Designing a Minibinder for a Rubrerythrin Domain Protein

The target is a bacterial protein containing a rubrerythrin diiron-binding domain.

Target sequence: MLEQEQVDYLNLLIENELAVGRLYEAYAKKSESKSDFWMKLFAEEKEHAEWIMLLSEEVDRKDMVLKKGSVSKTEIQESIDETQKELDRFLSSKINHISHKEQLLVALKKEKSLLEREFFSFFETSSSELKVLLEKLKKETTLHKERIEEELEGEENK

The site is a helical surface where nonpolar side chains lie among charged ones, many of them glutamates. A 71-residue minibinder faces it with helix 3, helix 4 and the loop between them.

Starting design: MEEDKEILEEAKKELKKYGVNSEKVENFFKSEDKVRAAKLILRYIKIYKKYGIIDKEDIERFLDKLEVFLK

Folding the sequences together gives this model.
């Protein structure tokens, strides 16, 4: 059975992914031409939160070990709060003052953070099936950053 | 035992509320892991609802993952 500290930590990881997902959903809904770009990222953040929830079950069953890395619960909560503030700022605009390039810069900062880059590395296992899953998920987090960088490069060439 | 029955019924109610496919619902509640599945479904719905990003498609995707994962 998981200790309460581990439960709290895992829930914060899940909530952080959902907070980021909400931000991307908001970008998608307000964009005429870039909705598909943001919807894909939103869908992937929702899926990553689902996987954290299922990996939490494997930690409870002791098929997986949670090693917290260098990110504290306080730091995860701060990330959630910062993302919520950015969402509130975006939604409070009467005019679309936050450009696609600005949205990309916000998203890039999130995806470059230690938390977003490394949280799937907090899970370790000797199971070959779970190792394959973890490597897929780690690759997906790297791809998020790369897609945002590519999109931002396209904006700078306009 | 009585708590388990309540959890199963609550999970069924939530899935029907979102319009989840009836056959998919019934298949999950036939398994030996049904109480564990129901707890995960309720946790999933509770957390995703807090962030306002949940619909039928999300729940069905999660059920697909659970089916593979609990196998």
């Amino acid at each position: 059975m998981l200790e309460q500290e581990q439960v709290d930590y895992l829930n914060l990881l899940i909530e952080n992914e959902l907070a980021v997902g909400r931000l991307y959903e908001a970008y998608a809904k307000k964009s005429e031409s870039k909705s598909d770009f943001w919807m894909k990222l939103f869908a992937e953040e929702k899926e990553h939160a689902e996987w954290i929830m299922l990996l939490s079950e494997e930690v409870d069953r002791k098929d997986m070990v949670l090693k917290k890395g260098s990110v504290s619960k306080t730091e995860i909560q701060e990330s959630i709060d910062e993302t919520q503030k950015e969402l509130d700022r975006f939604l409070s605009s009467k005019i679309n003052h936050i450009s696609h390039k600005e949205q990309l810069l916000v998203a890039l900062k999130k995806e470059k953070s230690l938390l977003e880059r490394e949280f799937f590395s907090f899970f370790e296992t000797s199971s070959s099936e779970l190792k394959v899953l973890l490597e897929k998920l780690k690759k997906e987090t790297t791809l998020h950053k790369e897609r945002i960088e590519e999109e931002l490069e396209g904006e700078e060439n306009k | 035992m009585e708590e388990d029955k309540e959890i199963l019924e609550e999970a069924k109610k939530e899935l029907k509320k979102y319009g989840v496919n009836s056959e998919k619902v019934e298949n999950f509640f036939k398994s030996e892991d049904k109480v564990r599945a129901a707890k995960l479904i309720l946790r999933y719905i509770k957390i995703y609802k807090k962030y306002g990003i949940i619909d039928k498609e999300d729940i069905e995707r999660f059920l697909d993952k659970l089916e593979v994962f609990l196998k």

All structures and outcomes here are inferred from computational predictions, and none is measured. Each variant makes substitutions in the best binder so far, the incumbent, and is compared with it.

1. In which direction does L to F at position 70 push predicted binding? Result: Nowhere much; it stays about level. This helix 4 leucine has no consistent contact with the target, whereas phenylalanine rests against target R61. The added contact brings no clear benefit, so the starting design remains the incumbent.

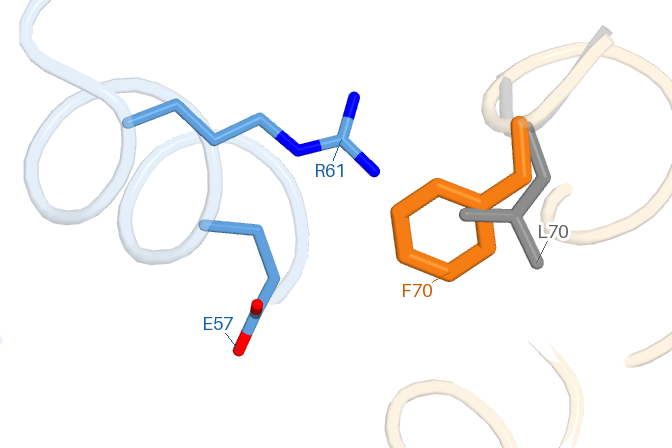
L to F at position 70 near target E57 and R61, with the old side chain gray, the new one orange and target residues blue. Here and below, any dashes link polar atoms that lie close in one sampled model; some don't hold up in repeat predictions, and the text doesn't count them.

2. What's the likely effect of Y to V at position 44, Y to Q at 51 and R to K at 61? Result: Likely a large loss in binding. On helix 3, Y51 lies across target E15, L18, A19 and R22, hydrogen-bonding to E15; glutamine reaches only L18 and R22. Binder positions 44 and 61 also let go of target E50. Losing two broad rings may be costly, but the three effects cannot be separated.

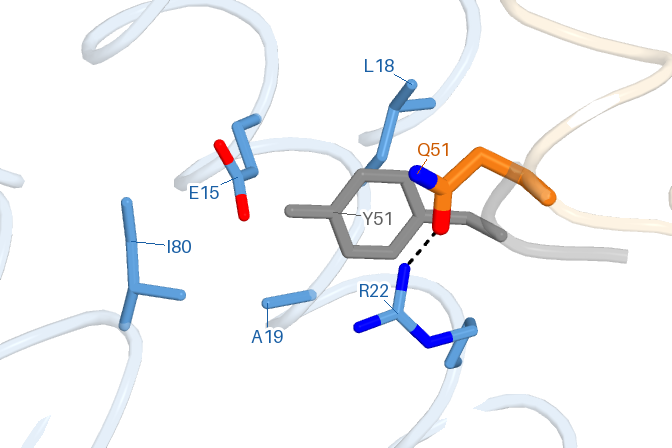
Y to Q at position 51, with target E15, L18, A19 and R22.

3. What consequence does K to F at position 65 have for binding? Result: Predicted binding becomes weaker. The helix 4 lysine forms salt bridges with target E47 and E50 while lying against W51 and L54. Phenylalanine keeps much of the packing but cannot pair with a glutamate, which suggests that the positive charge matters here.

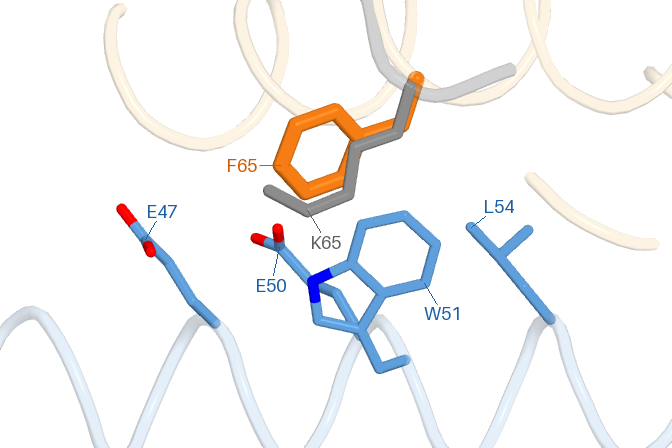
K to F at position 65, with target E47, E50, W51 and L54.

4. In which direction do L to I at position 40, D to E at 58 and F to N at 62 push predicted binding? Result: Sharply downward. I40 still touches target E57. Binder E58 keeps the salt bridge to target K46 but brings its negative charge near E50. N62 hydrogen-bonds to target E50, yet gives up the ring's contact with M53 and L54. Lost nonpolar packing and added repulsion are both plausible causes.

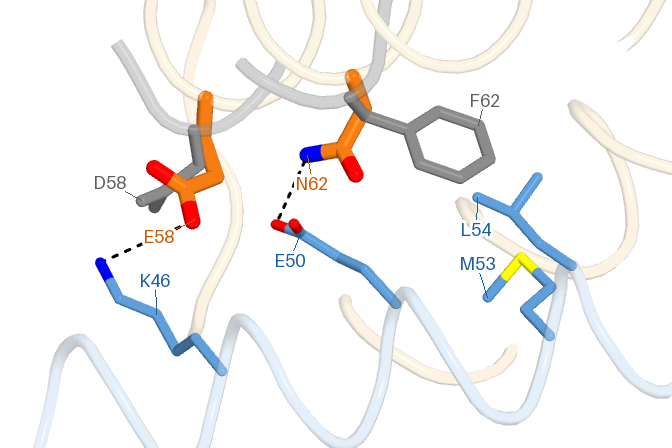
D to E at position 58 and F to N at 62, with target K46, E50, M53 and L54.

5. What's the likely effect of Y to L at position 44, K to E at 50 and R to H at 61? Result: Likely a loss in binding. L44 keeps the tyrosine's packing without its hydrogen bond. Binder positions 50 and 61 lose their salt bridges to target E15 and E50 respectively, although H61 hydrogen-bonds to target E47. Removing positive charge probably suits this acidic surface poorly.

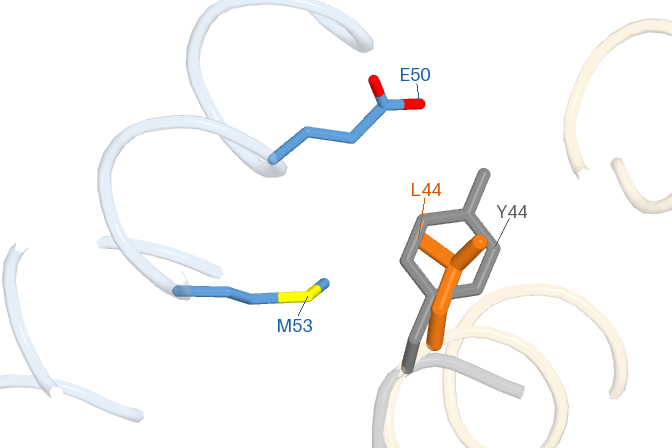
Y to L at position 44, with target E50 and M53.

6. What consequence do L to Y at position 40, Y to W at 51 and I to W at 53 have for binding? Result: Binding is predicted to weaken. Y40 extends to target L54, and W53 hydrogen-bonds to target E25. However, position 51 loses its hydrogen bond to target E15, and binder R36 its salt bridge to target E57. The bulkier rings may disturb the surrounding fit.

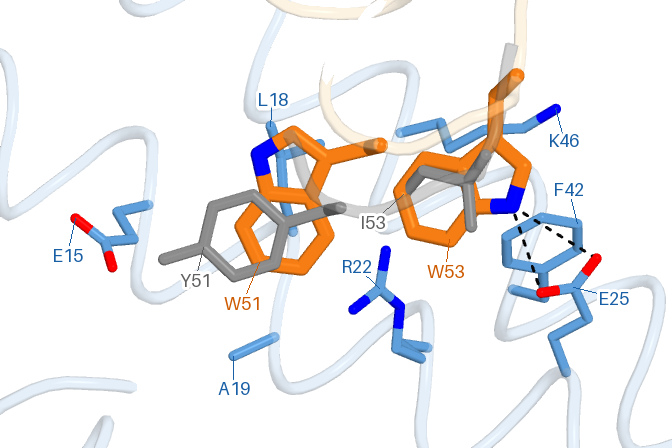
I to W at position 53 and Y to W at 51, with target E15, L18, R22, E25 and F42.

7. In which direction does L to I at position 40, alone, push predicted binding? Result: Hardly anywhere. Both side chains reach from helix 3 to target E57, and the small rearrangements nearby have little net effect. The large loss in variant 4 therefore probably involves position 58, position 62 or both.

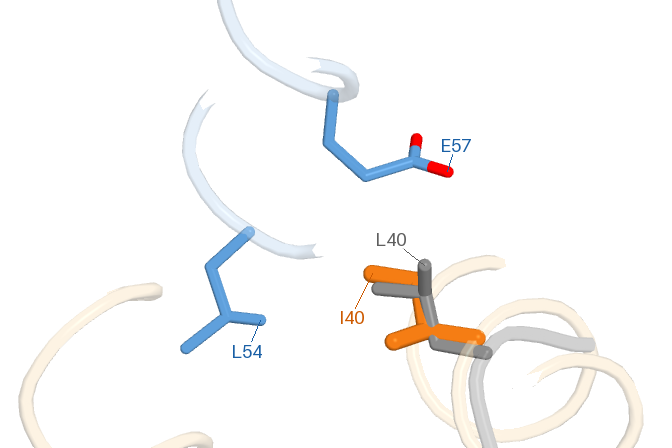
L to I at position 40, with target L54 and E57.

8. What's the likely effect of Y to H at position 44, I to L at 53 and F to M at 69? Result: Likely no real change. H44 leaves target E50 but stays on M53, and L53 keeps the isoleucine's partners. M69 trades target W51 for E57 while holding L54 and E58. Enough packing seems to survive the exchange.

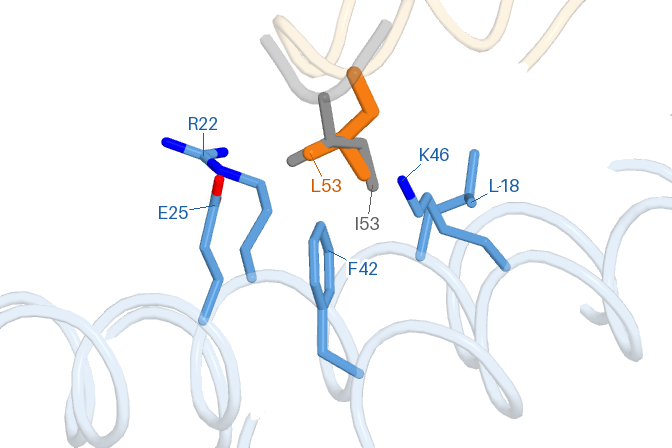
I to L at position 53, with target L18, R22, F42 and K46.

9. What consequence do Y to L at position 51, F to R at 62 and F to I at 69 have for binding? Result: Predicted binding becomes far weaker. The binder cannot be placed reliably, so there are no new contacts to interpret. The original rings cover nonpolar patches around target L18 and L54; removing all three while introducing a charge plausibly undermines the interface.

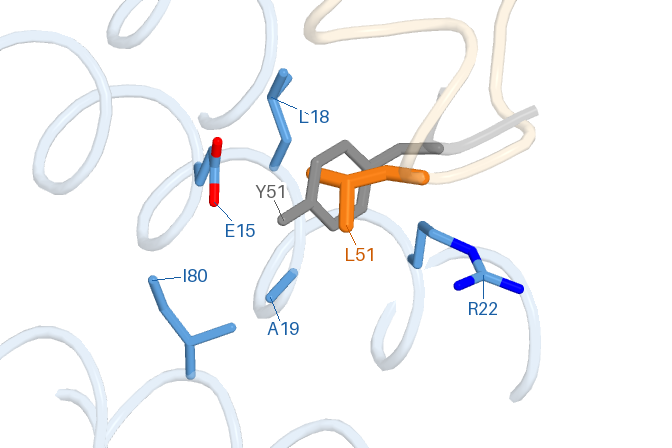
Y to L at position 51, with target E15, L18, A19 and R22.

10. In which direction does I to L at position 53, alone, push predicted binding? Result: It essentially stays put. Either loop residue touches target L18, R22, F42 and K46, as befits two similar nonpolar side chains. Binder Y44 loses its hydrogen bond to target E50, apparently at little cost. The starting design is still the incumbent.

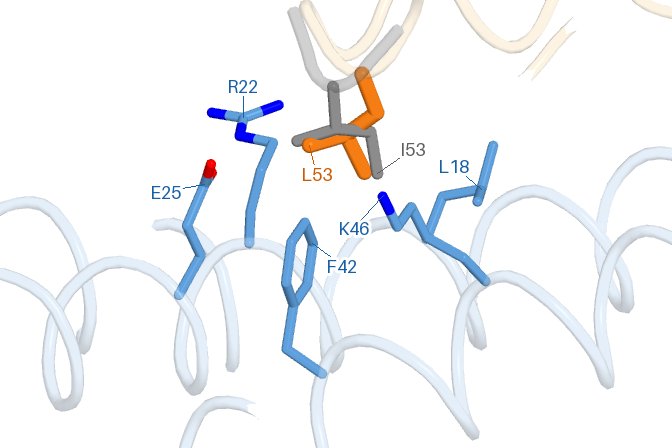
I to L at position 53, beside target L18, R22, E25, F42 and K46.

11. What's the likely effect of I to Y at position 47, Y to F at 48 and I to L at 53? Result: Likely a gain in binding. On helix 3, I47 only grazes the target, whereas Y47 lies against target N11, I14 and E15 and hydrogen-bonds to N11. F48 gives up hydrogen bonds to the target backbone but keeps its packing and adds target M53. L53 retains target L18 and F42. Since L53 alone changes little, the gain probably involves position 47 or 48, though neither is isolated. All three substitutions enter the new incumbent.

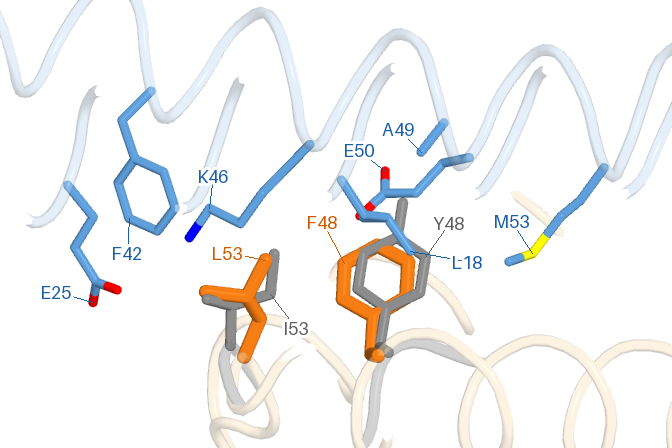
Y to F at position 48 and I to L at 53, with target L18, F42, K46, A49, E50 and M53.

12. What consequence does V to I at position 25 have for binding? Result: Practically none is predicted. This position sits on helix 2, where neither side chain makes a lasting contact with the target. The incumbent keeps valine.

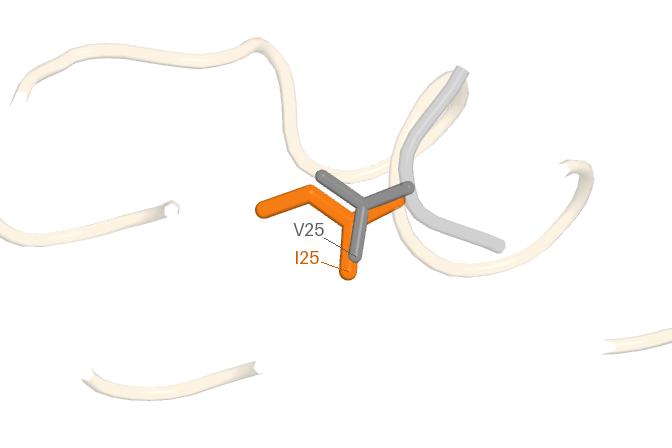
V to I at position 25, with no target residue near enough to show.

13. In which direction does L to I at position 40 push predicted binding in this incumbent? Result: Again, almost nowhere. Isoleucine preserves the contact with target E57, although binder R36 stops packing against that glutamate. The two isomers appear interchangeable, and leucine stays.

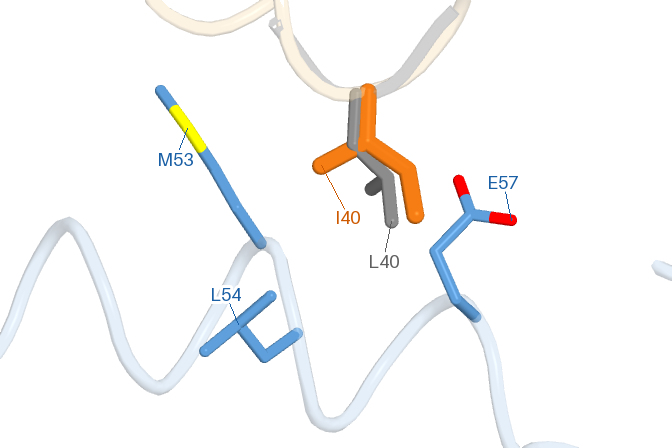
L to I at position 40, with target M53, L54 and E57.

14. What's the likely effect of D to N at position 58? Result: Likely no real change in binding. A hydrogen bond replaces the salt bridge from helix 4 to target K46, suggesting that a neutral polar partner is enough for this lysine. The incumbent retains aspartate.

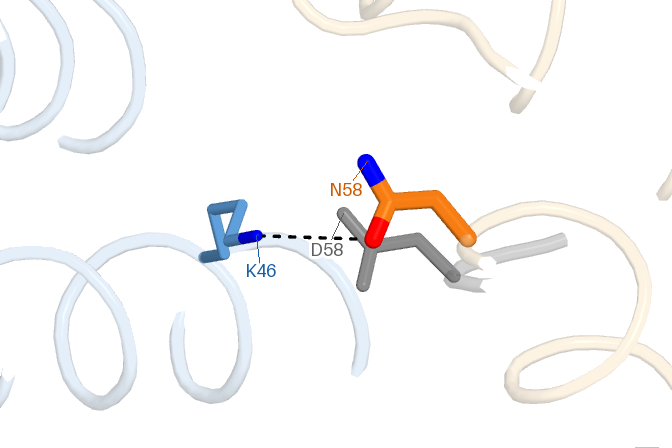
D to N at position 58, with target K46.

15. What consequence does L to I at position 66 have for binding? Result: Predicted binding becomes stronger. Both side chains merely brush target L54, so direct contact does not explain the gain. Elsewhere, binder L40 now meets target M53, and binder F69 meets target L130. The different branching may adjust how helix 4 sits. I66 is carried forward.

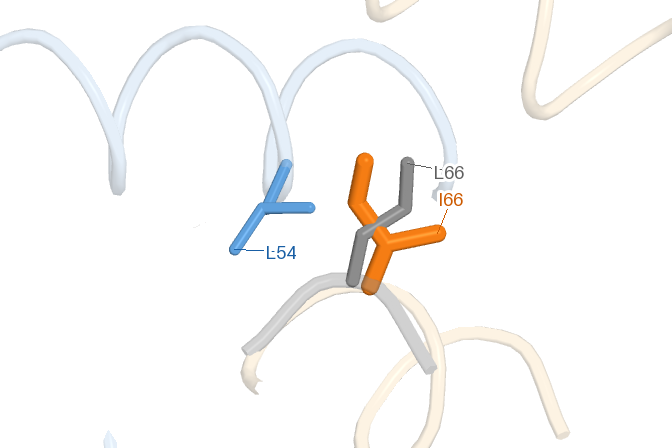
L to I at position 66, with target L54.

16. In which direction do K to L at position 24, V to I at 25 and Y to Q at 51 push predicted binding? Result: Steeply downward. Neither helix 2 position engages the target, before or after. Q51 loses target E15 and A19, and the salt bridge from binder K50 to E15 disappears too. Position 51 is the likeliest cause, echoing variant 2, though an indirect effect of L24 remains possible.

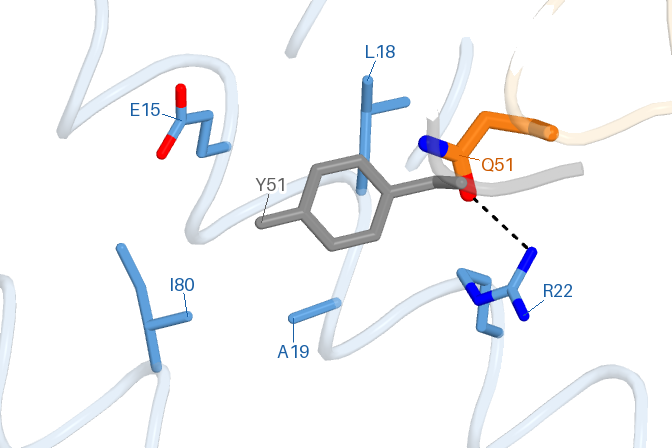
Y to Q at position 51, beside target E15, L18, A19, R22 and I80.

The best design is variant 15, which carries Y47, F48, L53 and I66 and is predicted to bind far better than the start.

Final design: MEEDKEILEEAKKELKKYGVNSEKVENFFKSEDKVRAAKLILRYIKYFKKYGLIDKEDIERFLDKIEVFLK

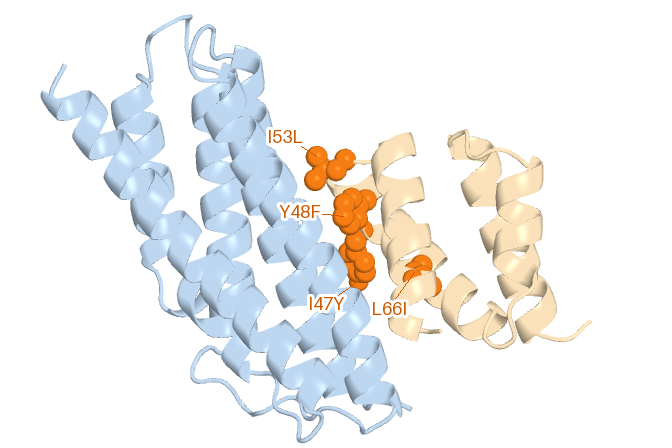
The final complex, with the target pale blue, the binder pale orange and side chains that differ from the start as orange spheres.

What, then, does this target want from a binder? On helix 3, the predictions favor aromatic side chains: Y47 against target N11 and I14, F48 between target L18 and M53, and Y51 across target E15, L18, A19 and R22. On helix 4, they favor F62 and a sizable nonpolar residue at 69 around target L54, with isoleucine at 66. Among the target's glutamates they favor positive charge, most clearly at binder position 65 and possibly at 50. Leucine and isoleucine serve about equally at binder positions 40 and 53, as do aspartate and asparagine at 58.

The predictions discourage stripping away those positive charges, adding several bulky rings at once, or replacing Y51 or F62. Every variant lacking either of those two residues fares worse, although each also carries other substitutions.